# Fitting a helical minibinder to ribosomal protein L7Ae

A binder for this site on 50S ribosomal protein L7Ae has to cover a chemically mixed surface. Prolines, a histidine and aliphatic side chains lie among glutamates and an asparagine, so burying the nonpolar parts also means accommodating groups that normally keep company with water. All structures and binding effects described here are computed predictions, not measurements.

Target sequence: MMMDQSKIYEIIEIASQTGKIRKGVNETTKAIERGIAKIVIAAKNVEPKEIIMHLSPLCEEKNVPYIEVDSKEALGRAAGIKVATSSVAIIDFGQAEEKAKDLINFIKSKKE

Starting binder, 63 residues: GSAEKQAKIREYKGAMARIIERMQGLIDRIEEEGATEELREKLAKELRRYDYYRNLIKAVRAQ

Predicted structure:
Amino acid sequence: MMMDQSKIYEIIEIASQTGKIRKGVNETTKAIERGIAKIVIAAKNVEPKEIIMHLSPLCEEKNVPYIEVDSKEALGRAAGIKVATSSVAIIDFGQAEEKAKDLINFIKSKKE
Amino acid sequence: GSAEKQAKIREYKGAMARIIERMQGLIDRIEEEGATEELREKLAKELRRYDYYRNLIKAVRAQ
Repeated sequence: MMMDQSKIYEIIEIASQTGKIRKGVNETTKAIERGIAKIVIAAKNVEPKEIIMHLSPLCEEKNVPYIEVDSKEALGRAAGIKVATSSVAIIDFGQAEEKAKDLINFIKSKKE
Repeated sequence: GSAEKQAKIREYKGAMARIIERMQGLIDRIEEEGATEELREKLAKELRRYDYYRNLIKAVRAQ
């Protein structure tokens, strides 16, 4: 089962407008550690790549769904900012709650 | 697991949390100063230390 990245960006956009998100690697990291992150999305094209490399294992340890998208520019736009962002943590899905269920199930199923 | 196993895992997770705090500081510096070779190397070293503790936890859980 494949998840189209446009659906991921749509979920982020709705959560940004009607829920709550955190933007940037350090804010994302804090959200994971505090146990408030519901999903974490990171961009594959960050430079230097080392700035996001801890997110996947941290999410695994904290049992937080983690997924990567191709473009930090697209991720920033979805998050409602005019600059690129390397990662987003969704805290509250808002009106994206139902769409987010499909994404979460997809992420959990691919861990096999 | 036994109480002893859980105490070890808790200790290793504490070390991992401190590593994460240092990495966040390095990331702040990268964002302010740019990604110098020194800062990239320091971040990579912290990532290797983080992974070391993850493997210790896996080993304890496998016992």

The binder meets the target with two helices and the loop between them. Each mutant is made from the best design so far and compared with it, and a substitution is carried forward only where stated.

## Around the target's P48, I51 and H54

Does R40M, in the binder's second helix, favour binding or disfavour it? It is predicted to disfavour it. The arginine rests against the target's P48 and forms a salt bridge with its E50. Methionine touches both but has no charge to offer. The lost ion pair may matter in this design, although the fit of the long nonpolar replacement could also be responsible.

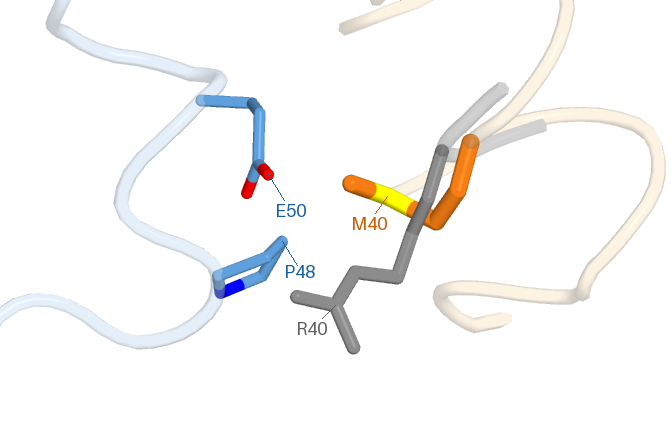
R40M beside the target's P48 and E50, with the old side chain in gray, the new one in orange and target residues in blue. Each close-up shows one of several predicted models, with close polar atoms joined by dashes; the discussion ignores those that don't recur across predictions.

How would I27Q, in the first helix, change the binder's engagement with the target? It is predicted to weaken engagement greatly. Isoleucine lies against the target's N26 and I51, while the glutamine mutant cannot be placed reliably on the target. There are no new contacts to interpret, but an amide plausibly pays too much to shed its water here.

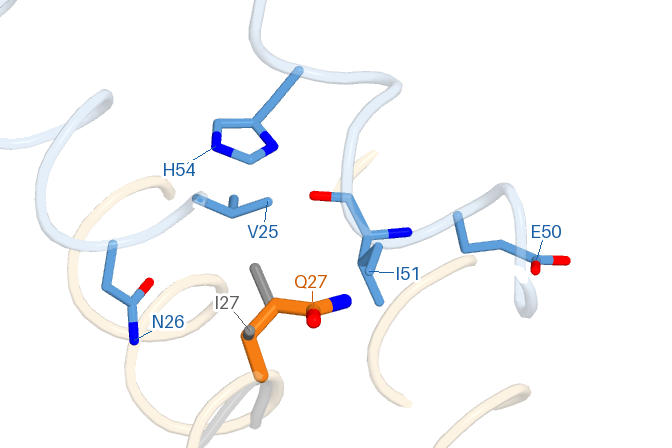
I27Q overlaid on the earlier design's pose, near the target's V25, N26, E50, I51 and H54.

What does R40F do to the strength of the complex? It weakens the modelled complex severely. Phenylalanine keeps the contact with the target's P48 but loses the one with its E50, and a new contact between binder I27 and target V25 does not compensate. Methionine also lacks the charge and costs less, so the rigid, bulky ring is probably a problem in itself.

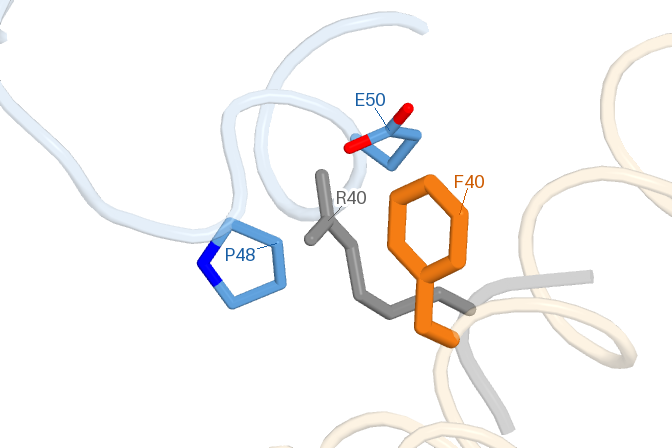
R40F with the target's P48 and E50.

Does I20V, in the first helix, favour binding or disfavour it? Neither, the prediction suggests. Isoleucine sits against the target's H54, whereas valine, one carbon smaller, meets the target's E33. One contact may roughly make up for the other.

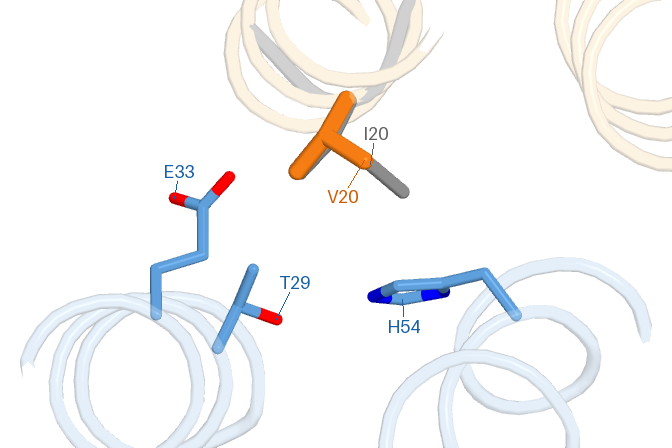
I20V near the target's T29, E33 and H54.

How would I27M change engagement with the target? It weakens the computed engagement. Methionine retains the isoleucine's contacts with the target's N26 and I51 and also reaches its V25 and H54, so the contacts alone do not explain the loss. Taken with the glutamine mutant, the result suggests a preference for a nonpolar side chain that is also compact and branched.

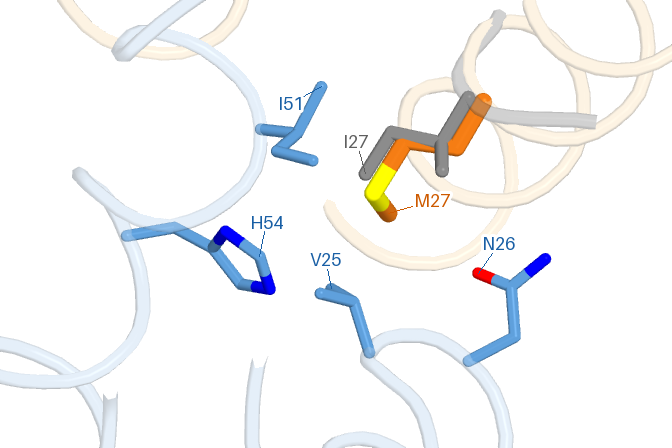
I27M among the target's V25, N26, I51 and H54.

What does L43R, in the second helix, do to the strength of the complex? The predicted strength falls sharply. Leucine nestles against the target's E50 and I51, and with arginine no dependable bound arrangement emerges. A nearby glutamate does not guarantee a salt bridge, and the long, charged side chain probably cannot be accommodated in the leucine's space.

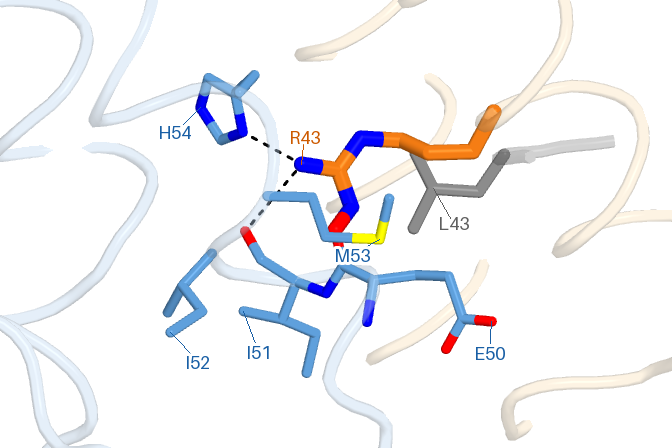
L43R beside the target's stretch from E50 to H54.

Does L43G favour binding or disfavour it? It disfavours binding in the model, though less than arginine does. Glycine gives up the leucine's hold on the target's E50 and I51, and other contacts shift. Binder M16, I20 and R40 gain packing against target E61, L58 and E50, respectively. Meanwhile binder K13 loses its salt bridge to target E61, and binder Q24 loses its packing and the hydrogen bond from its own backbone to target N26. The gap seems to let the binder settle differently.

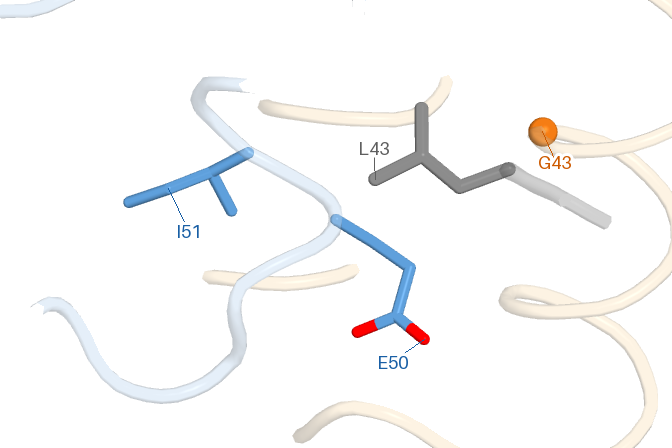
L43G next to the target's E50 and I51.

How would I30R, late in the first helix, change engagement? Engagement is expected to be far weaker. Isoleucine leans on the target's P48, but the arginine mutant has no trustworthy placement from which to read contacts. Its length, its charge or both may be hard to fit beside the proline.

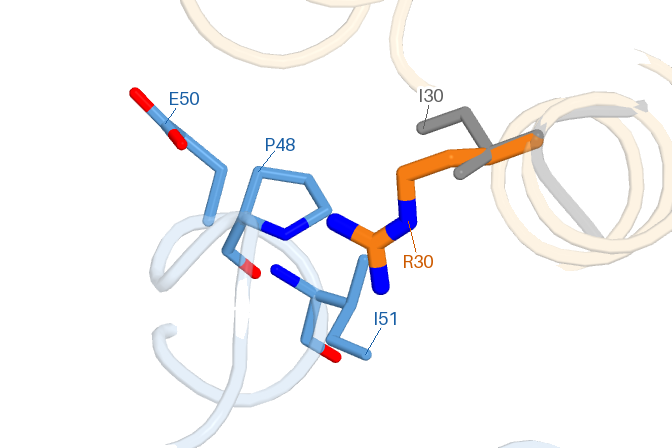
I30R overlaid on the earlier design's pose, with the target's P48, E50 and I51.

What does I30S do to the strength of the complex? Nothing notable is predicted. Serine only grazes the target's P48 and I51, where isoleucine rests fully against the proline, and binder R40 gains packing against target E50. The isoleucine contact thus looks dispensable, which suggests that arginine's penalty comes from what it introduces.

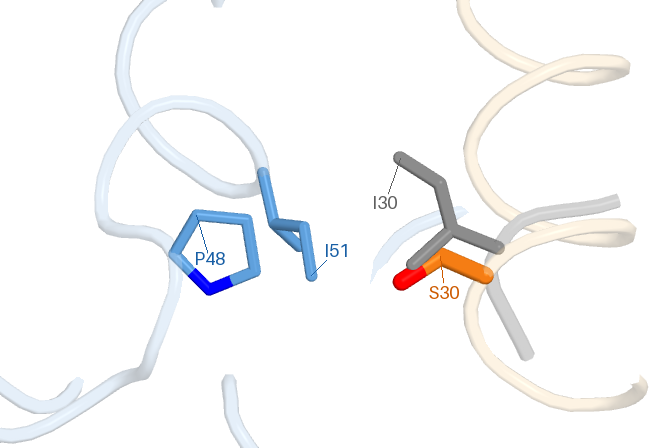
I30S near the target's P48 and I51.

## Along the binder's second helix and connecting loop

Does L47Q, in the second helix, favour binding or disfavour it? The prediction is that it disfavours it. Leucine spans the target's E50, M53 and H54. Glutamine keeps the methionine and histidine contacts and adds a hydrogen bond to the histidine's backbone, but lets go of the glutamate. The new bond apparently does not repay the lost packing and the cost of burying an amide.

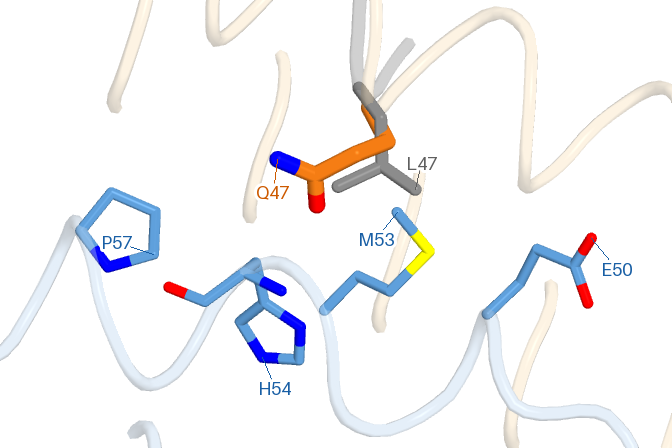
L47Q with the target's E50, M53, H54 and P57.

How would A35S, in the loop, change engagement? It leaves the modelled engagement about the same. Alanine and serine both sit against the target's P48, and binder R40 again picks up packing against target E50. Either small side chain seems to fit, perhaps because a hydroxyl in this loop can still reach water.

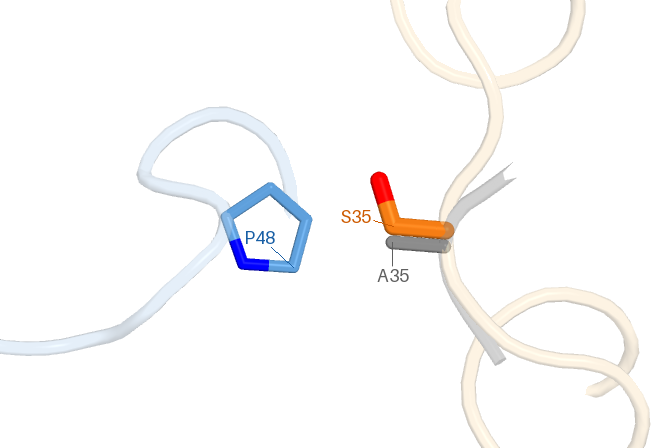
A35S beside the target's P48.

What does R61M, near the end of the second helix, do to the strength of the complex? Very little, by the calculation. The arginine's salt bridge to the target's E61 disappears, as does the one from binder K13, and methionine finds no lasting partner. These ion pairs appear to contribute little, as is common where water competes for the charges.

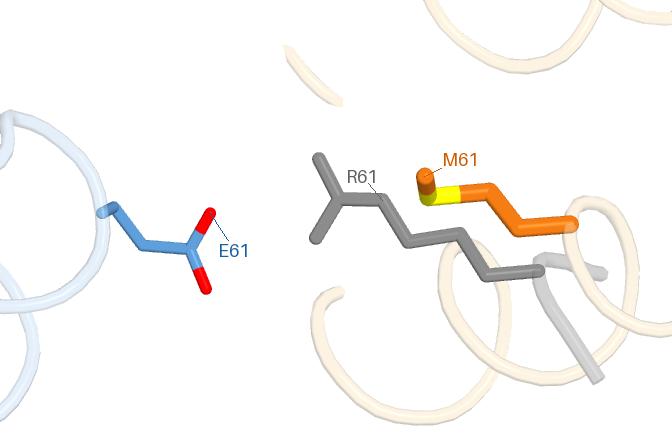
R61M and the target's E61.

## Across the target's H54, P57 and N26

Does M23I, in the first helix, favour binding or disfavour it? It is predicted to favour it strongly, and this mutant replaces the starting binder as the best design so far. Both side chains lie against the target's H54, so no new partner explains the gain. Isoleucine may fit the ring more snugly, and it has less flexibility to give up on binding than methionine.

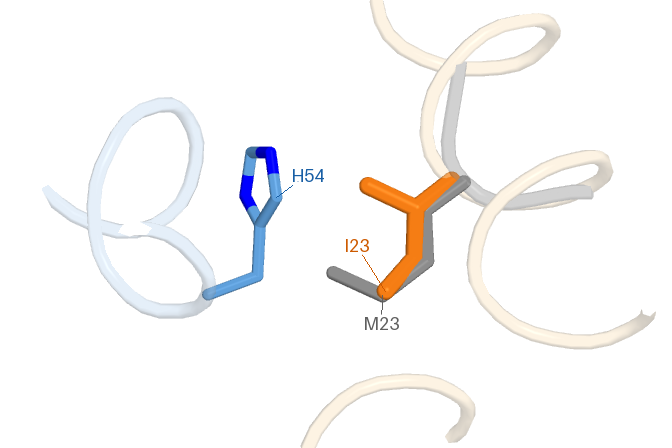
M23I against the target's H54.

How would R54Y, in the second helix of the design carrying M23I, change engagement? Predicted engagement is essentially unchanged. Tyrosine preserves the packing against the target's P57 and replaces the salt bridge to its E60 with a hydrogen bond. Binder R61 also pairs with target E61 in this mutant. The old and new interactions seem to be of similar worth.

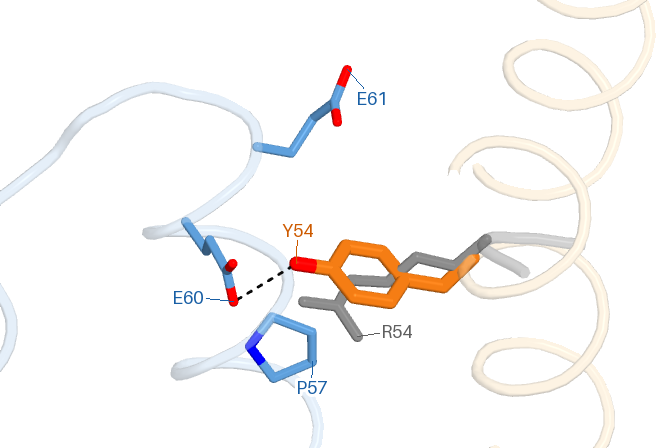
R54Y with the target's P57, E60 and E61.

What does Q24M, in the first helix, do to the strength of the complex? It strengthens the modelled complex and joins M23I in the best design so far. The glutamine's side-chain hydrogen bond to the backbone of target N26 is lost, while the bond from the binder's own backbone to that residue survives. Methionine still covers the target's N26 and T29 and now extends to its K30. The broader nonpolar packing plausibly outweighs both the lost bond and a new approach of like charges, binder E21 and target E33.

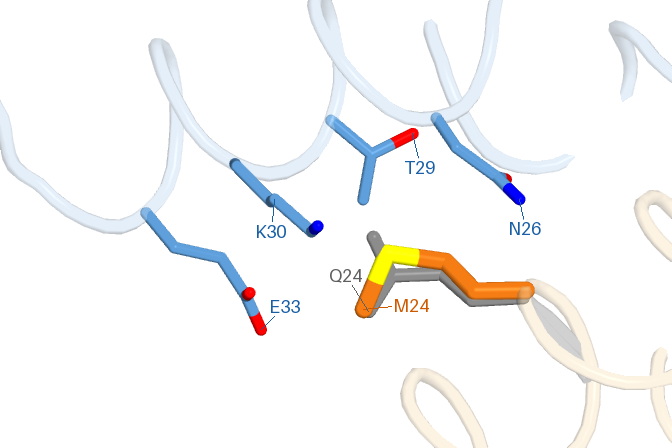
Q24M among the target's N26, T29, K30 and E33.

## Charged side chains around the interface

Does E46Q, in the second helix of the design carrying M23I and Q24M, favour binding or disfavour it? Neither, as far as the model shows. Neither glutamate nor glutamine keeps a regular contact with the target, although binder I20 gains one with target E33. Removing a negative charge probably does little when it lies away from the target's acidic groups.

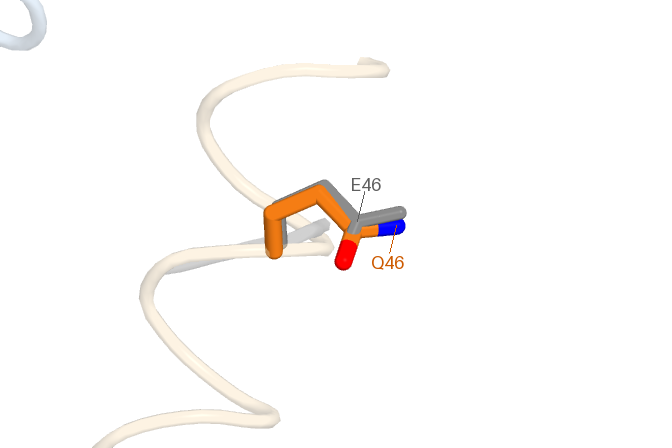
E46Q on the binder, with no target residue near enough to be drawn.

How would R40V change engagement? It leaves the computed engagement much as it is. In the best design so far, the arginine touches target P48 and pairs with target E47 instead of E50. Valine gives up that salt bridge and packs against the target's P48 and E50, while binder I30 loses contact with the proline. Charge is therefore not essential here. Valine may fit better than methionine or phenylalanine, but those mutants come from the starting binder, so the comparison is indirect.

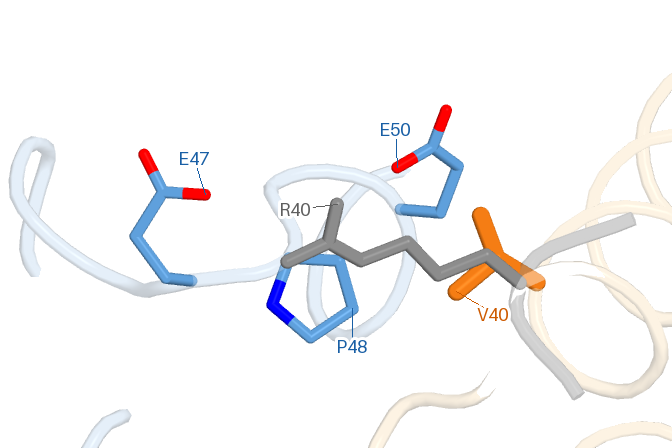
R40V beside the target's E47, P48 and E50.

What does R54I do to the strength of the complex? The prediction shows no notable change. Isoleucine stays against the target's P57 but cannot form the arginine's salt bridge to its E60. Arginine, tyrosine and isoleucine all cover the proline and fare alike, suggesting that a polar link to the glutamate is optional.

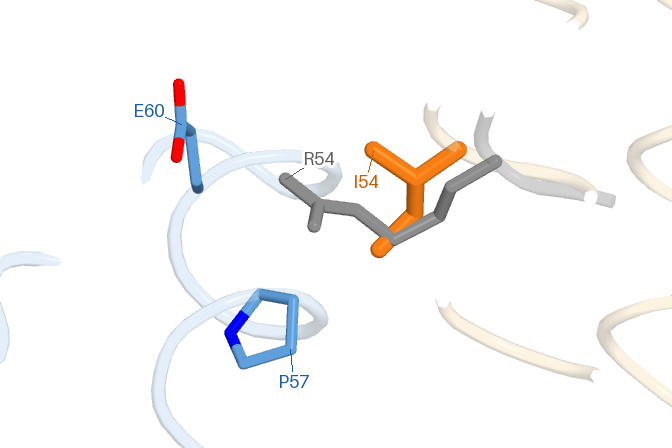
R54I with the target's P57 and E60.

Does D28E, in the first helix, favour binding or disfavour it? Neither, it seems from the calculation. Aspartate forms a hydrogen bond with the target's N26, whereas the longer glutamate only brushes it. That bond may be worth little more than the bonds both groups could make with water.

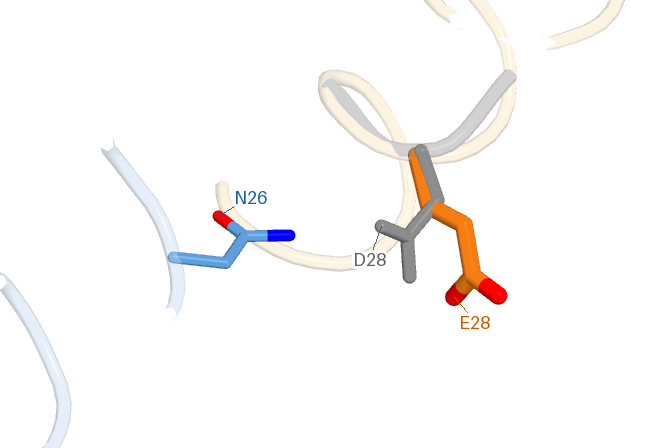
D28E near the target's N26.

## The interface as a whole

The best design overall carries M23I and Q24M. It is predicted to bind far better than the starting binder, and its interface is modelled with confidence.

Final sequence: GSAEKQAKIREYKGAMARIIERIMGLIDRIEEEGATEELREKLAKELRRYDYYRNLIKAVRAQ

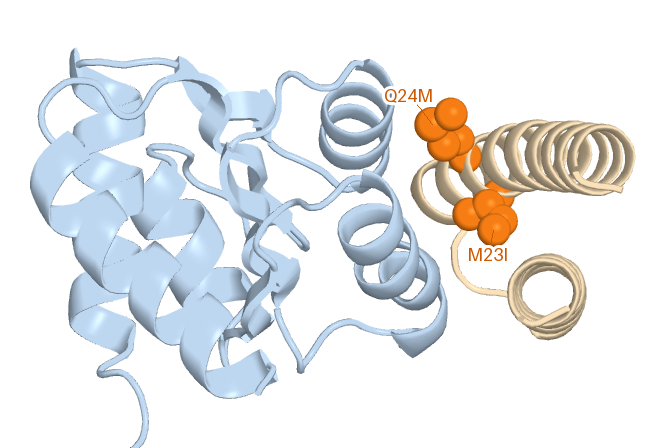
The final complex, with the target in pale blue, the binder in pale orange and the side chains changed by M23I and Q24M as orange spheres.

The predictions favour a binder with well-fitted nonpolar side chains at positions 23, 24, 27, 43 and 47. On the first helix, that means isoleucine at 23 against target H54, methionine at 24 along target N26, T29 and K30, and isoleucine at 27 against target V25, N26 and I51. On the second, leucines at 43 and 47 together cover target E50, I51, M53 and H54.

The surrounding binder positions are more forgiving. Valine serves at 20, serine at 30 or 35, and arginine, tyrosine or isoleucine at 54, while the polar contacts at 28 and 61 seem expendable. Position 40 takes arginine or, at least in the improved design, valine.

The predictions argue against glutamine at 27 or 47, methionine at 27 or 40, phenylalanine at 40, arginine at 30 or 43, and glycine at 43. Despite its many glutamates, this site appears to reward nonpolar side chains of a matching shape more consistently than salt bridges or extra hydrogen bonds.